User: An arginine juts from a loop at this site on the target, a carboxymuconolactone decarboxylase-like domain-containing protein from Actinomycetota. How does a 91-residue minibinder meet it?

Target: MQSERYQAGAAKFEEVYPRKASEEPEEFERMAMENLFSDYWSREGLSTRDRRLLILGIVAAQGNDAILKLQFSAGIAKGDLNESDLTEIPIFVSQYAGFPLSVVANTAARKVRDGLSD

Starting binder: GREALERIRENAGDGSLSAEEFREIEREADTPLEREAASIAAQLAEGGPELARRAVEILARAVANPELWQDAIEELAINLDMLMFPRNWRR

Predicted complex (target, then binder):
Amino acid sequence: MQSERYQAGAAKFEEVYPRKASEEPEEFERMAMENLFSDYWSREGLSTRDRRLLILGIVAAQGNDAILKLQFSAGIAKGDLNESDLTEIPIFVSQYAGFPLSVVANTAARKVRDGLSD
Amino acid sequence: GREALERIRENAGDGSLSAEEFREIEREADTPLEREAASIAAQLAEGGPELARRAVEILARAVANPELWQDAIEELAINLDMLMFPRNWRR
């Protein structure tokens, strides 16, 4: 049904996020699976954790609470982040992103931590 | 509140909502989950009509089954996250 590149990307996507890749992708989803995940996420040299930490730094600087929350929760669910990371990452990012943006990152991490008690 | 949820329901088929319409739904939201979902949907809709239709589709499932609001938020955020990646390479 989907291309071999799509299937390879979908497999990597499912290692990174706690959801299955779409069976009927829109164009942007197909492009993400066939390029972002099958190539860039699949390169040697950086672990899934390394790449997630890079994304967290970028997104913290952008201040997007929804994506921060997603990345923290996906990291916990997939096992490349632990609870200590939910505390330590916002602390470190605060020194580079500045105080208002660090609050956004810390709040996202706290919401994920609170959800683990469920 | 309820009028906002009805707008989502009415557009679940072939309809769509603009980013501004999602912002109105966010402002009128009765619960924190509805507010968060509408906020992410608005951001996704800024990516164009395909993404706006996707946002309505995701929200409509939660409107039909309130147990799915957390699932909707996660799915919207994943779609928004994927939009970030392709757009960084499409100039």
């Amino acid at each position: 049904m989907q291309s071999e590149r799509y299937q390879a990307g979908a497999a990597k996507f499912e290692e990174v996020y706690p959801r299955k890749a779409s069976e009927e992708p829109e164009e942007f989803e197909r492009m993400a699976m066939e390029n972002l995940f099958s190539d860039y996420w699949s390169r040697e040299g950086l672990s899934t954790r390394d790449r997630r930490l890079l994304i967290l730094g970028i997104v913290a600087a952008q201040g997007n609470d929804a994506i921060l929350k997603l990345q923290f929760s996906a990291g916990i669910a997939k096992g490349d982040l632990n609870e200590s990371d939910l505390t330590e990452i916002p602390i470190f990012v605060s020194q580079y992103a500045g105080f208002p943006l660090s609050v956004v990152a810390n709040t996202a991490a706290r919401k994920v931590r609170d959800g683990l008690s469920d | 509140g309820r009028e906002a949820l009805e707008r989502i329901r009415e557009n679940a088929g072939d309809g769509s909502l603009s980013a501004e319409e999602f912002r109105e739904i966010e402002r009128e939201a009765d619960t924190p989950l509805e507010r968060e979902a509408a906020s992410i949907a608005a951001q996704l809709a800024e990516g164009g009509p395909e993404l706006a239709r996707r946002a309505v589709e995701i929200l409509a499932r939660a409107v039909a089954n309130p147990e799915l609001w957390q699932d909707a938020i996660e799915e919207l955020a994943i779609n928004l996250d994927m939009l970030m990646f392709p757009r960084n390479w499409r100039r």

Reply: The binder's fifth helix pairs acidic side chains with that arginine, target Arg19, and lays nonpolar ones against target Phe13, Ile67 and Leu70. Every structure, and every verdict on whether binding rises, falls or holds, is computed rather than measured. Substitutions are always in the binder, and each design is compared with the best so far, the working design.

User: Binder Leu51, Leu80 and Met82 touch target Phe28, Ile67 and Ala32, respectively. What about leucine 51 to phenylalanine, leucine 80 to tyrosine and methionine 82 to aspartate?

Reply: This design is predicted to bind far worse, with no reliable placement. Burying aspartate's charge may be costly, though the larger rings could also crowd the interface.

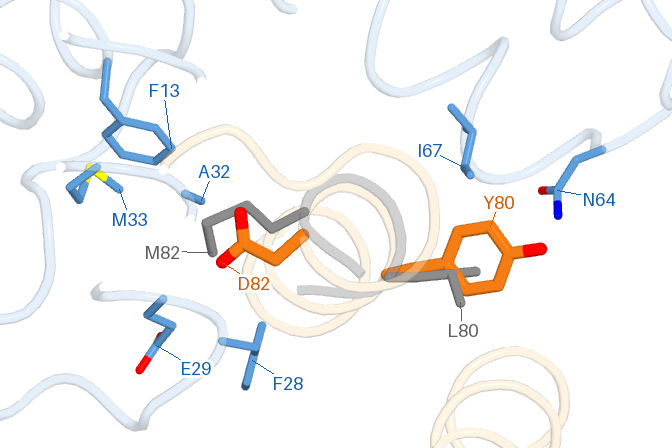
Methionine 82 to aspartate and leucine 80 to tyrosine, overlaid on the earlier pose, with old side chains gray, new ones orange and target residues, including Ala32 and Ile67, blue. Throughout, dashed lines are the polar contacts of just the one model drawn; the text goes by what most predictions agree on, which may be fewer bonds.

User: Binder Asp81 hydrogen-bonds to target Tyr17 and Gln71, and binder Phe85 touches target Ile55. How about aspartate 81 to methionine, methionine 82 to tryptophan and phenylalanine 85 to tyrosine?

Reply: Predicted binding is about the same. The tryptophan reaches target Phe13, Phe28 and Phe37, perhaps offsetting the lost hydrogen bonds and the tyrosine's scant contact.

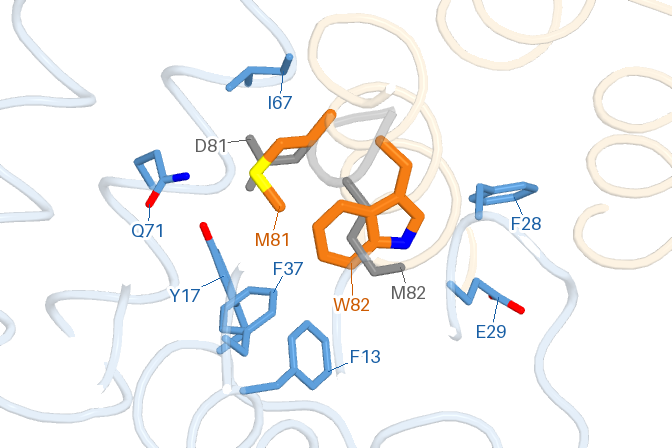
Methionine 82 to tryptophan and aspartate 81 to methionine, with target Tyr17 and Phe37.

User: And glutamate 36 to tyrosine, alanine 77 to glutamate and isoleucine 78 to tryptophan? Originally, the first pairs with target Lys69, the second touches target Leu70, and the third nestles among target Phe13, Tyr17, Arg19 and Leu70.

Reply: These are predicted to diminish binding, and the pose is uncertain. Removing a salt bridge, burying charge or overfilling a pocket could each contribute.

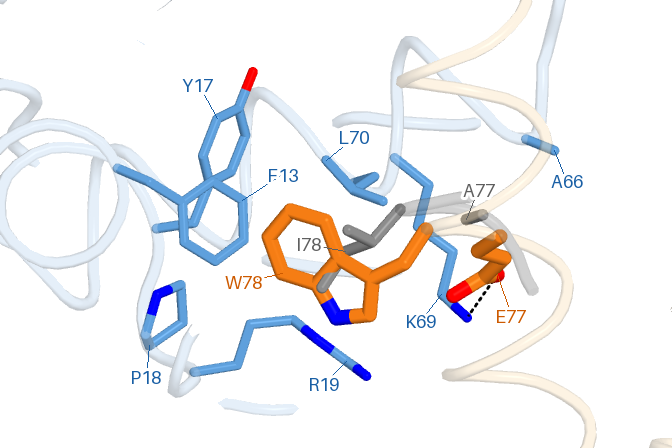
Isoleucine 78 to tryptophan and alanine 77 to glutamate, with target Tyr17 and Leu70.

User: What of phenylalanine 85 to valine, beside target Ile55?

Reply: Predicted binding holds. Valine makes no lasting contact, suggesting the ring contributes little here.

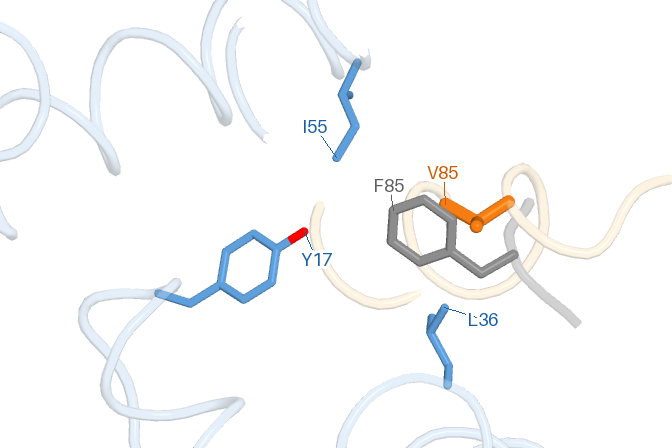
Phenylalanine 85 to valine, with target Leu36 and Ile55.

User: And methionine 82 to phenylalanine, against target Ala32?

Reply: Little changes in modelled binding. The ring adds contacts with target Phe13, Phe28 and Phe37, so the pocket seems to accept bulk without rewarding it.

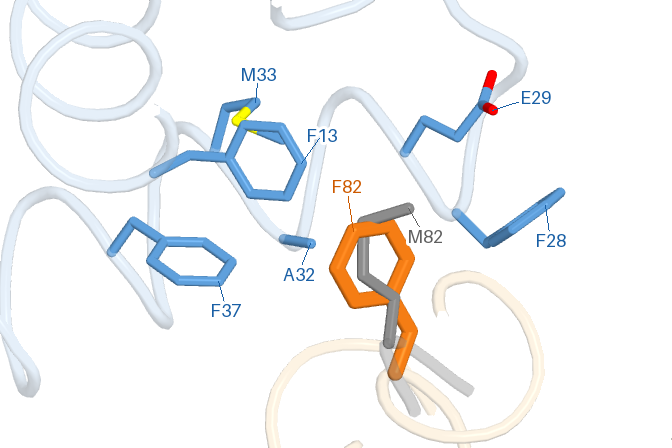
Methionine 82 to phenylalanine, with target Phe13, Phe28 and Phe37.

User: Binder Glu74 forms a salt bridge with target Arg19. What does glutamate 74 to arginine do?

Reply: It is predicted to preserve binding. The new arginine only grazes target Pro18, but binder Glu75 pairs with target Arg19, possibly compensating.

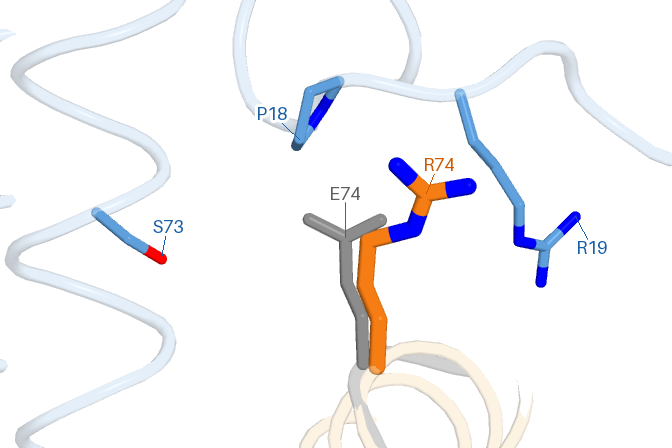
Glutamate 74 to arginine, with target Pro18 and Arg19.

User: How about threonine 31 to aspartate and glutamate 46 to leucine, both off the interface, with aspartate 81 to glutamate, at target Tyr17 and Gln71?

Reply: Expected binding stays level, probably because glutamate keeps the aspartate's hydrogen bonds. The starting binder remains the working design.

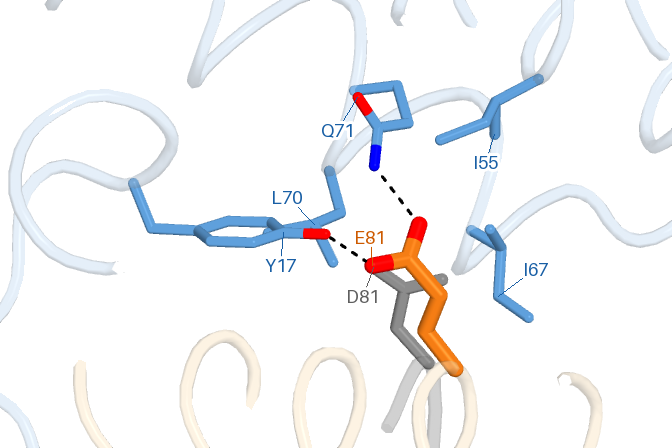
Aspartate 81 to glutamate, with target Tyr17 and Gln71.

User: What about glycine 1 to serine, arginine 54 to isoleucine and tryptophan 89 to isoleucine? Only the arginine has a steady partner, target Glu29.

Reply: Together they are predicted to boost binding, and this becomes the working design. Binder Ile54 rests against target Glu26, and binder Glu75 engages target Arg19. That pairing also appears in neutral designs, so the cause is unclear.

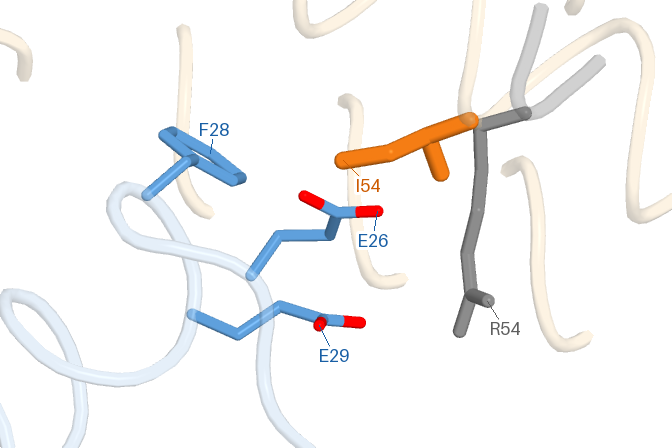
Arginine 54 to isoleucine, with target Glu26 and Glu29.

User: And isoleucine 78 to valine and aspartate 81 to leucine, both touching target Tyr17, plus asparagine 88 to serine, which starts out brushing target Met31?

Reply: The design is predicted to bind worse. Valine no longer reaches target Tyr17 or Arg19, leucine cannot make the hydrogen bonds, and serine only skims target Tyr40. A looser central fit is plausible.

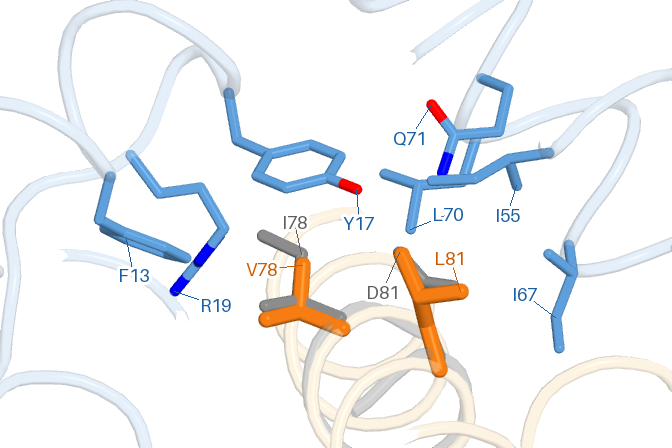
Aspartate 81 to leucine and isoleucine 78 to valine, with target Tyr17 and Gln71.

User: Binder Asn79 touches target Phe28, while binder Ile89 is free. How about asparagine 79 to aspartate, aspartate 81 to glutamate and isoleucine 89 to tyrosine?

Reply: They are predicted to diminish binding sharply, leaving no trustworthy pose. Since binder Glu81 is tolerated elsewhere, suspicion falls on the new acid near target Glu29, though nothing isolates it.

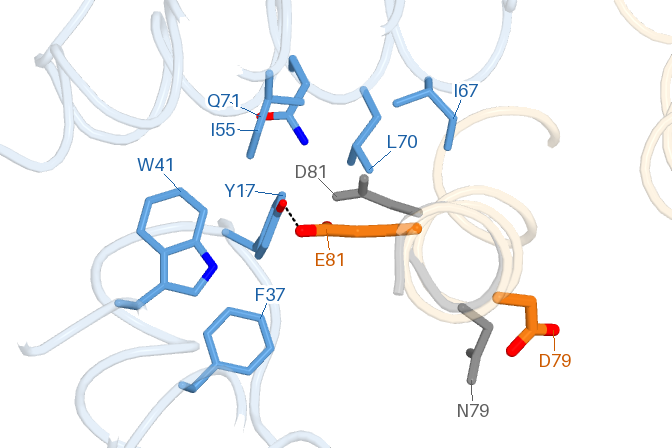
Aspartate 81 to glutamate and asparagine 79 to aspartate, with target Tyr17 and Gln71.

User: What of glutamate 75 to aspartate, at target Arg19, with isoleucine 89 to alanine and arginine 91 to proline in the free tail?

Reply: Binding is predicted to stay similar. The shorter acid keeps its salt bridge, which may suffice even as binder Glu74 loses its own.

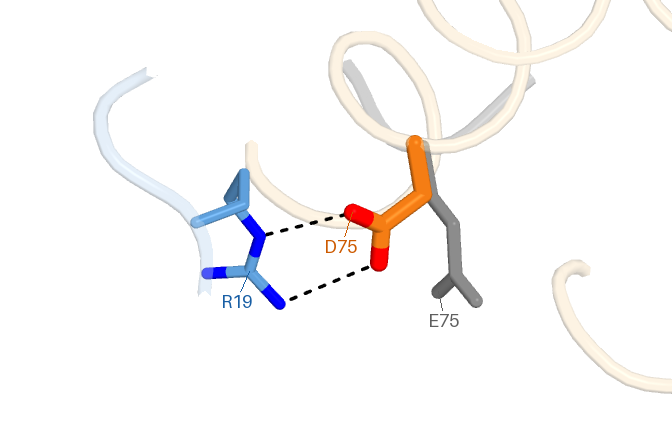
Glutamate 75 to aspartate, with target Arg19.

User: Binder Glu36 and Arg53 pair with target Lys69 and Glu26. What follows from glutamate 36 to leucine, arginine 53 to tyrosine and arginine 91 to alanine?

Reply: Far worse binding is predicted, with no dependable arrangement. Removing both salt bridges may be responsible.

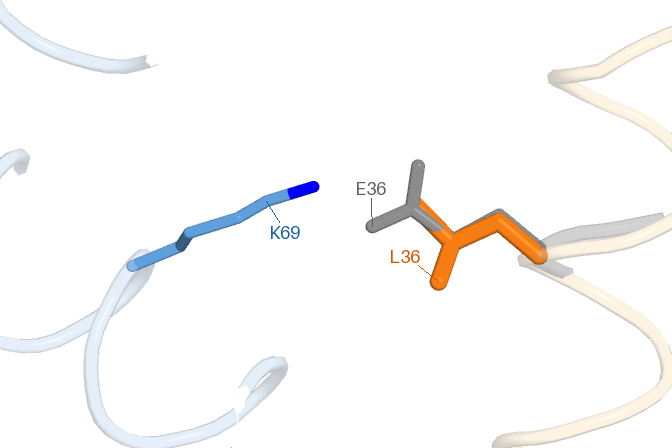
Glutamate 36 to leucine, overlaid on the earlier pose, with target Lys69.

User: And asparagine 79 to arginine, beside target Phe28?

Reply: Predicted binding is essentially unchanged. Arginine pairs with target Glu29, but binder Glu50 loses its hydrogen bonds to the target backbone, perhaps cancelling the gain.

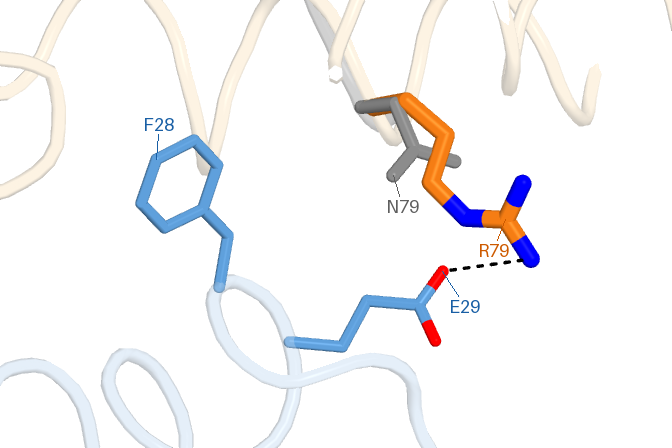
Asparagine 79 to arginine, with target Phe28 and Glu29.

User: What about asparagine 79 to tyrosine there, with proline 86 to leucine and isoleucine 89 to tyrosine, two positions lacking steady contact?

Reply: This is predicted to bind better and becomes the working design. Binder Tyr79 lies against target Phe28 and hydrogen-bonds to target Glu29. Binder Leu86 covers target Phe28, Met31 and Ala32, while binder Tyr89 hydrogen-bonds to target Asn35. The broader interface probably helps, and removing proline may steady the helix, but the credit cannot be divided.

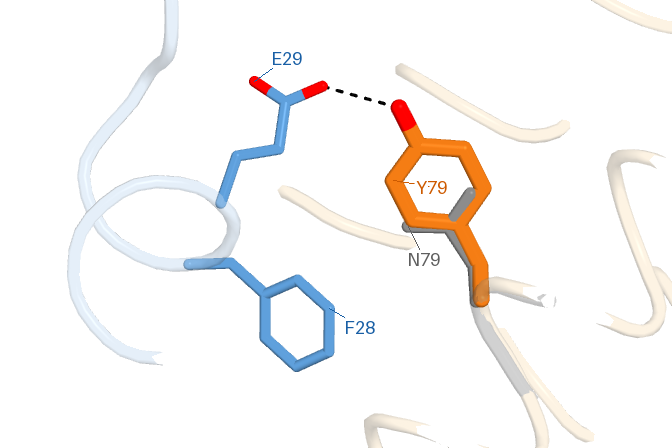
Asparagine 79 to tyrosine, with target Phe28 and Glu29.

User: From those contacts, how about tyrosine 79 to aspartate, with aspartate 81 to glutamate and, at a free position, arginine 90 to leucine?

Reply: These are predicted to diminish binding greatly. Binder Glu81 keeps the hydrogen bonds and binder Leu90 touches target Met31. The new aspartate reaches target Arg19 but sits near target Glu29, so repulsion and the missing ring are likely causes.

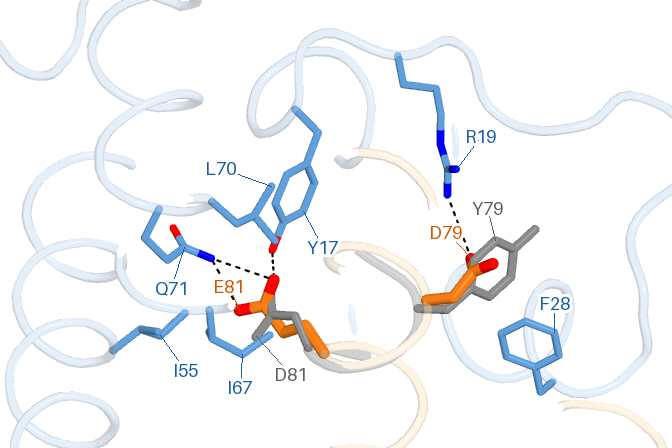
Aspartate 81 to glutamate and tyrosine 79 to aspartate, with target Tyr17, Arg19 and Phe28.

User: And leucine 51 to isoleucine, glutamate 74 to valine and tyrosine 79 to glutamate, which start against target Phe28, Arg19 and Glu29, respectively?

Reply: The result is predicted to bind worse. Isoleucine keeps its contact, but valine loses the salt bridge. The new glutamate pairs with target Arg19 yet approaches target Glu29, again suggesting repulsion.

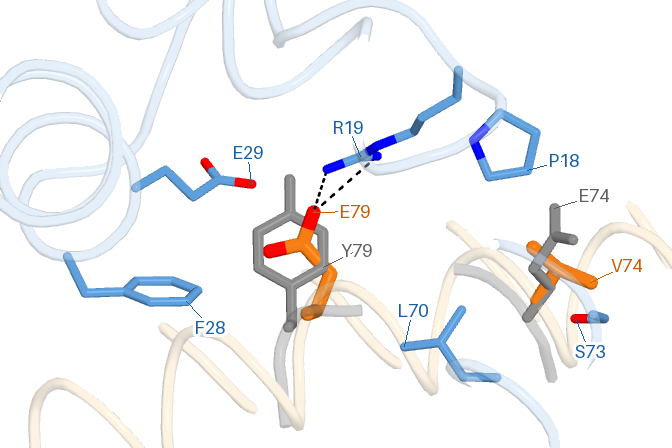
Tyrosine 79 to glutamate and glutamate 74 to valine, with target Arg19 and Glu29.

User: Binder Ala52 has no steady target partner. What does alanine 52 to glutamine do?

Reply: It is predicted to boost binding and is kept. Glutamine also stays off the target. Binder Asp71 gains a salt bridge to target Arg19 and binder Asp81 leaves target Leu70, but these indirect shifts do not clearly explain the result.

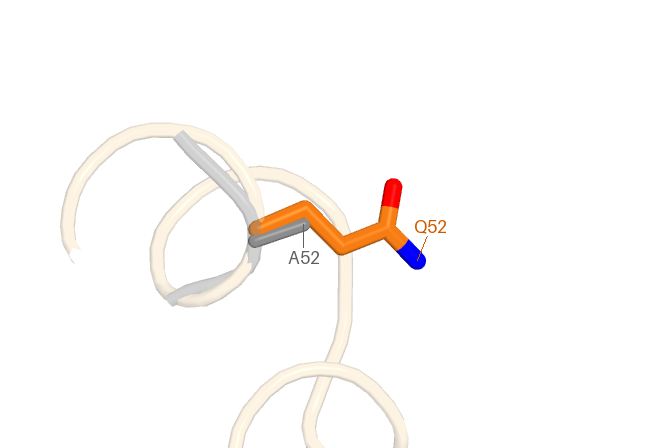
Alanine 52 to glutamine, with no target residue close enough to draw.

User: Which design is best overall, and what does this target want?

Reply: The last, which is predicted to bind far better than the start. It carries Ser1, Gln52, Ile54, Tyr79, Leu86 and Tyr89.

Final binder: SREALERIRENAGDGSLSAEEFREIEREADTPLEREAASIAAQLAEGGPELQRIAVEILARAVANPELWQDAIEELAIYLDMLMFLRNYRR

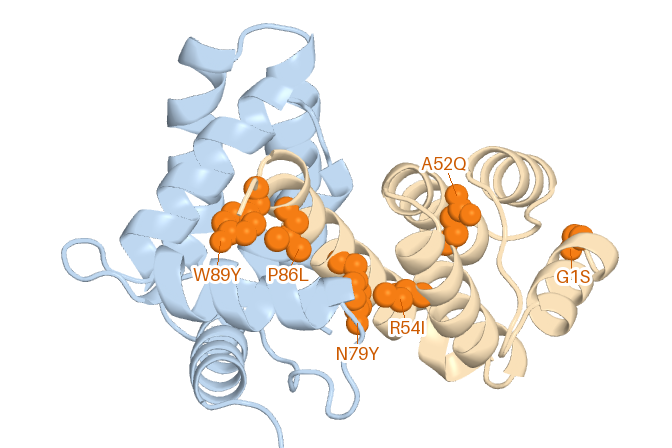
The final complex, with the target pale blue, the binder pale orange and side chains differing from the start as orange spheres.

The predictions favor a nonpolar face on the binder's fifth helix: isoleucine at 78, methionine or an aromatic at 82, and leucines at 80 and 86. Around it they favor hydrogen bonding from an acid at binder position 81 and tyrosines at 79 and 89. Complementary charges line the rim, with binder acids at 71, 74 and 75 sharing target Arg19, binder Glu36 facing target Lys69, and binder Arg53 facing target Glu26.

They disfavor acids at binder positions 79 and 82, resizing binder Ile78, and stripping the outer salt bridges. Most of these preferences come from combined substitutions, so each residue's share remains an inference.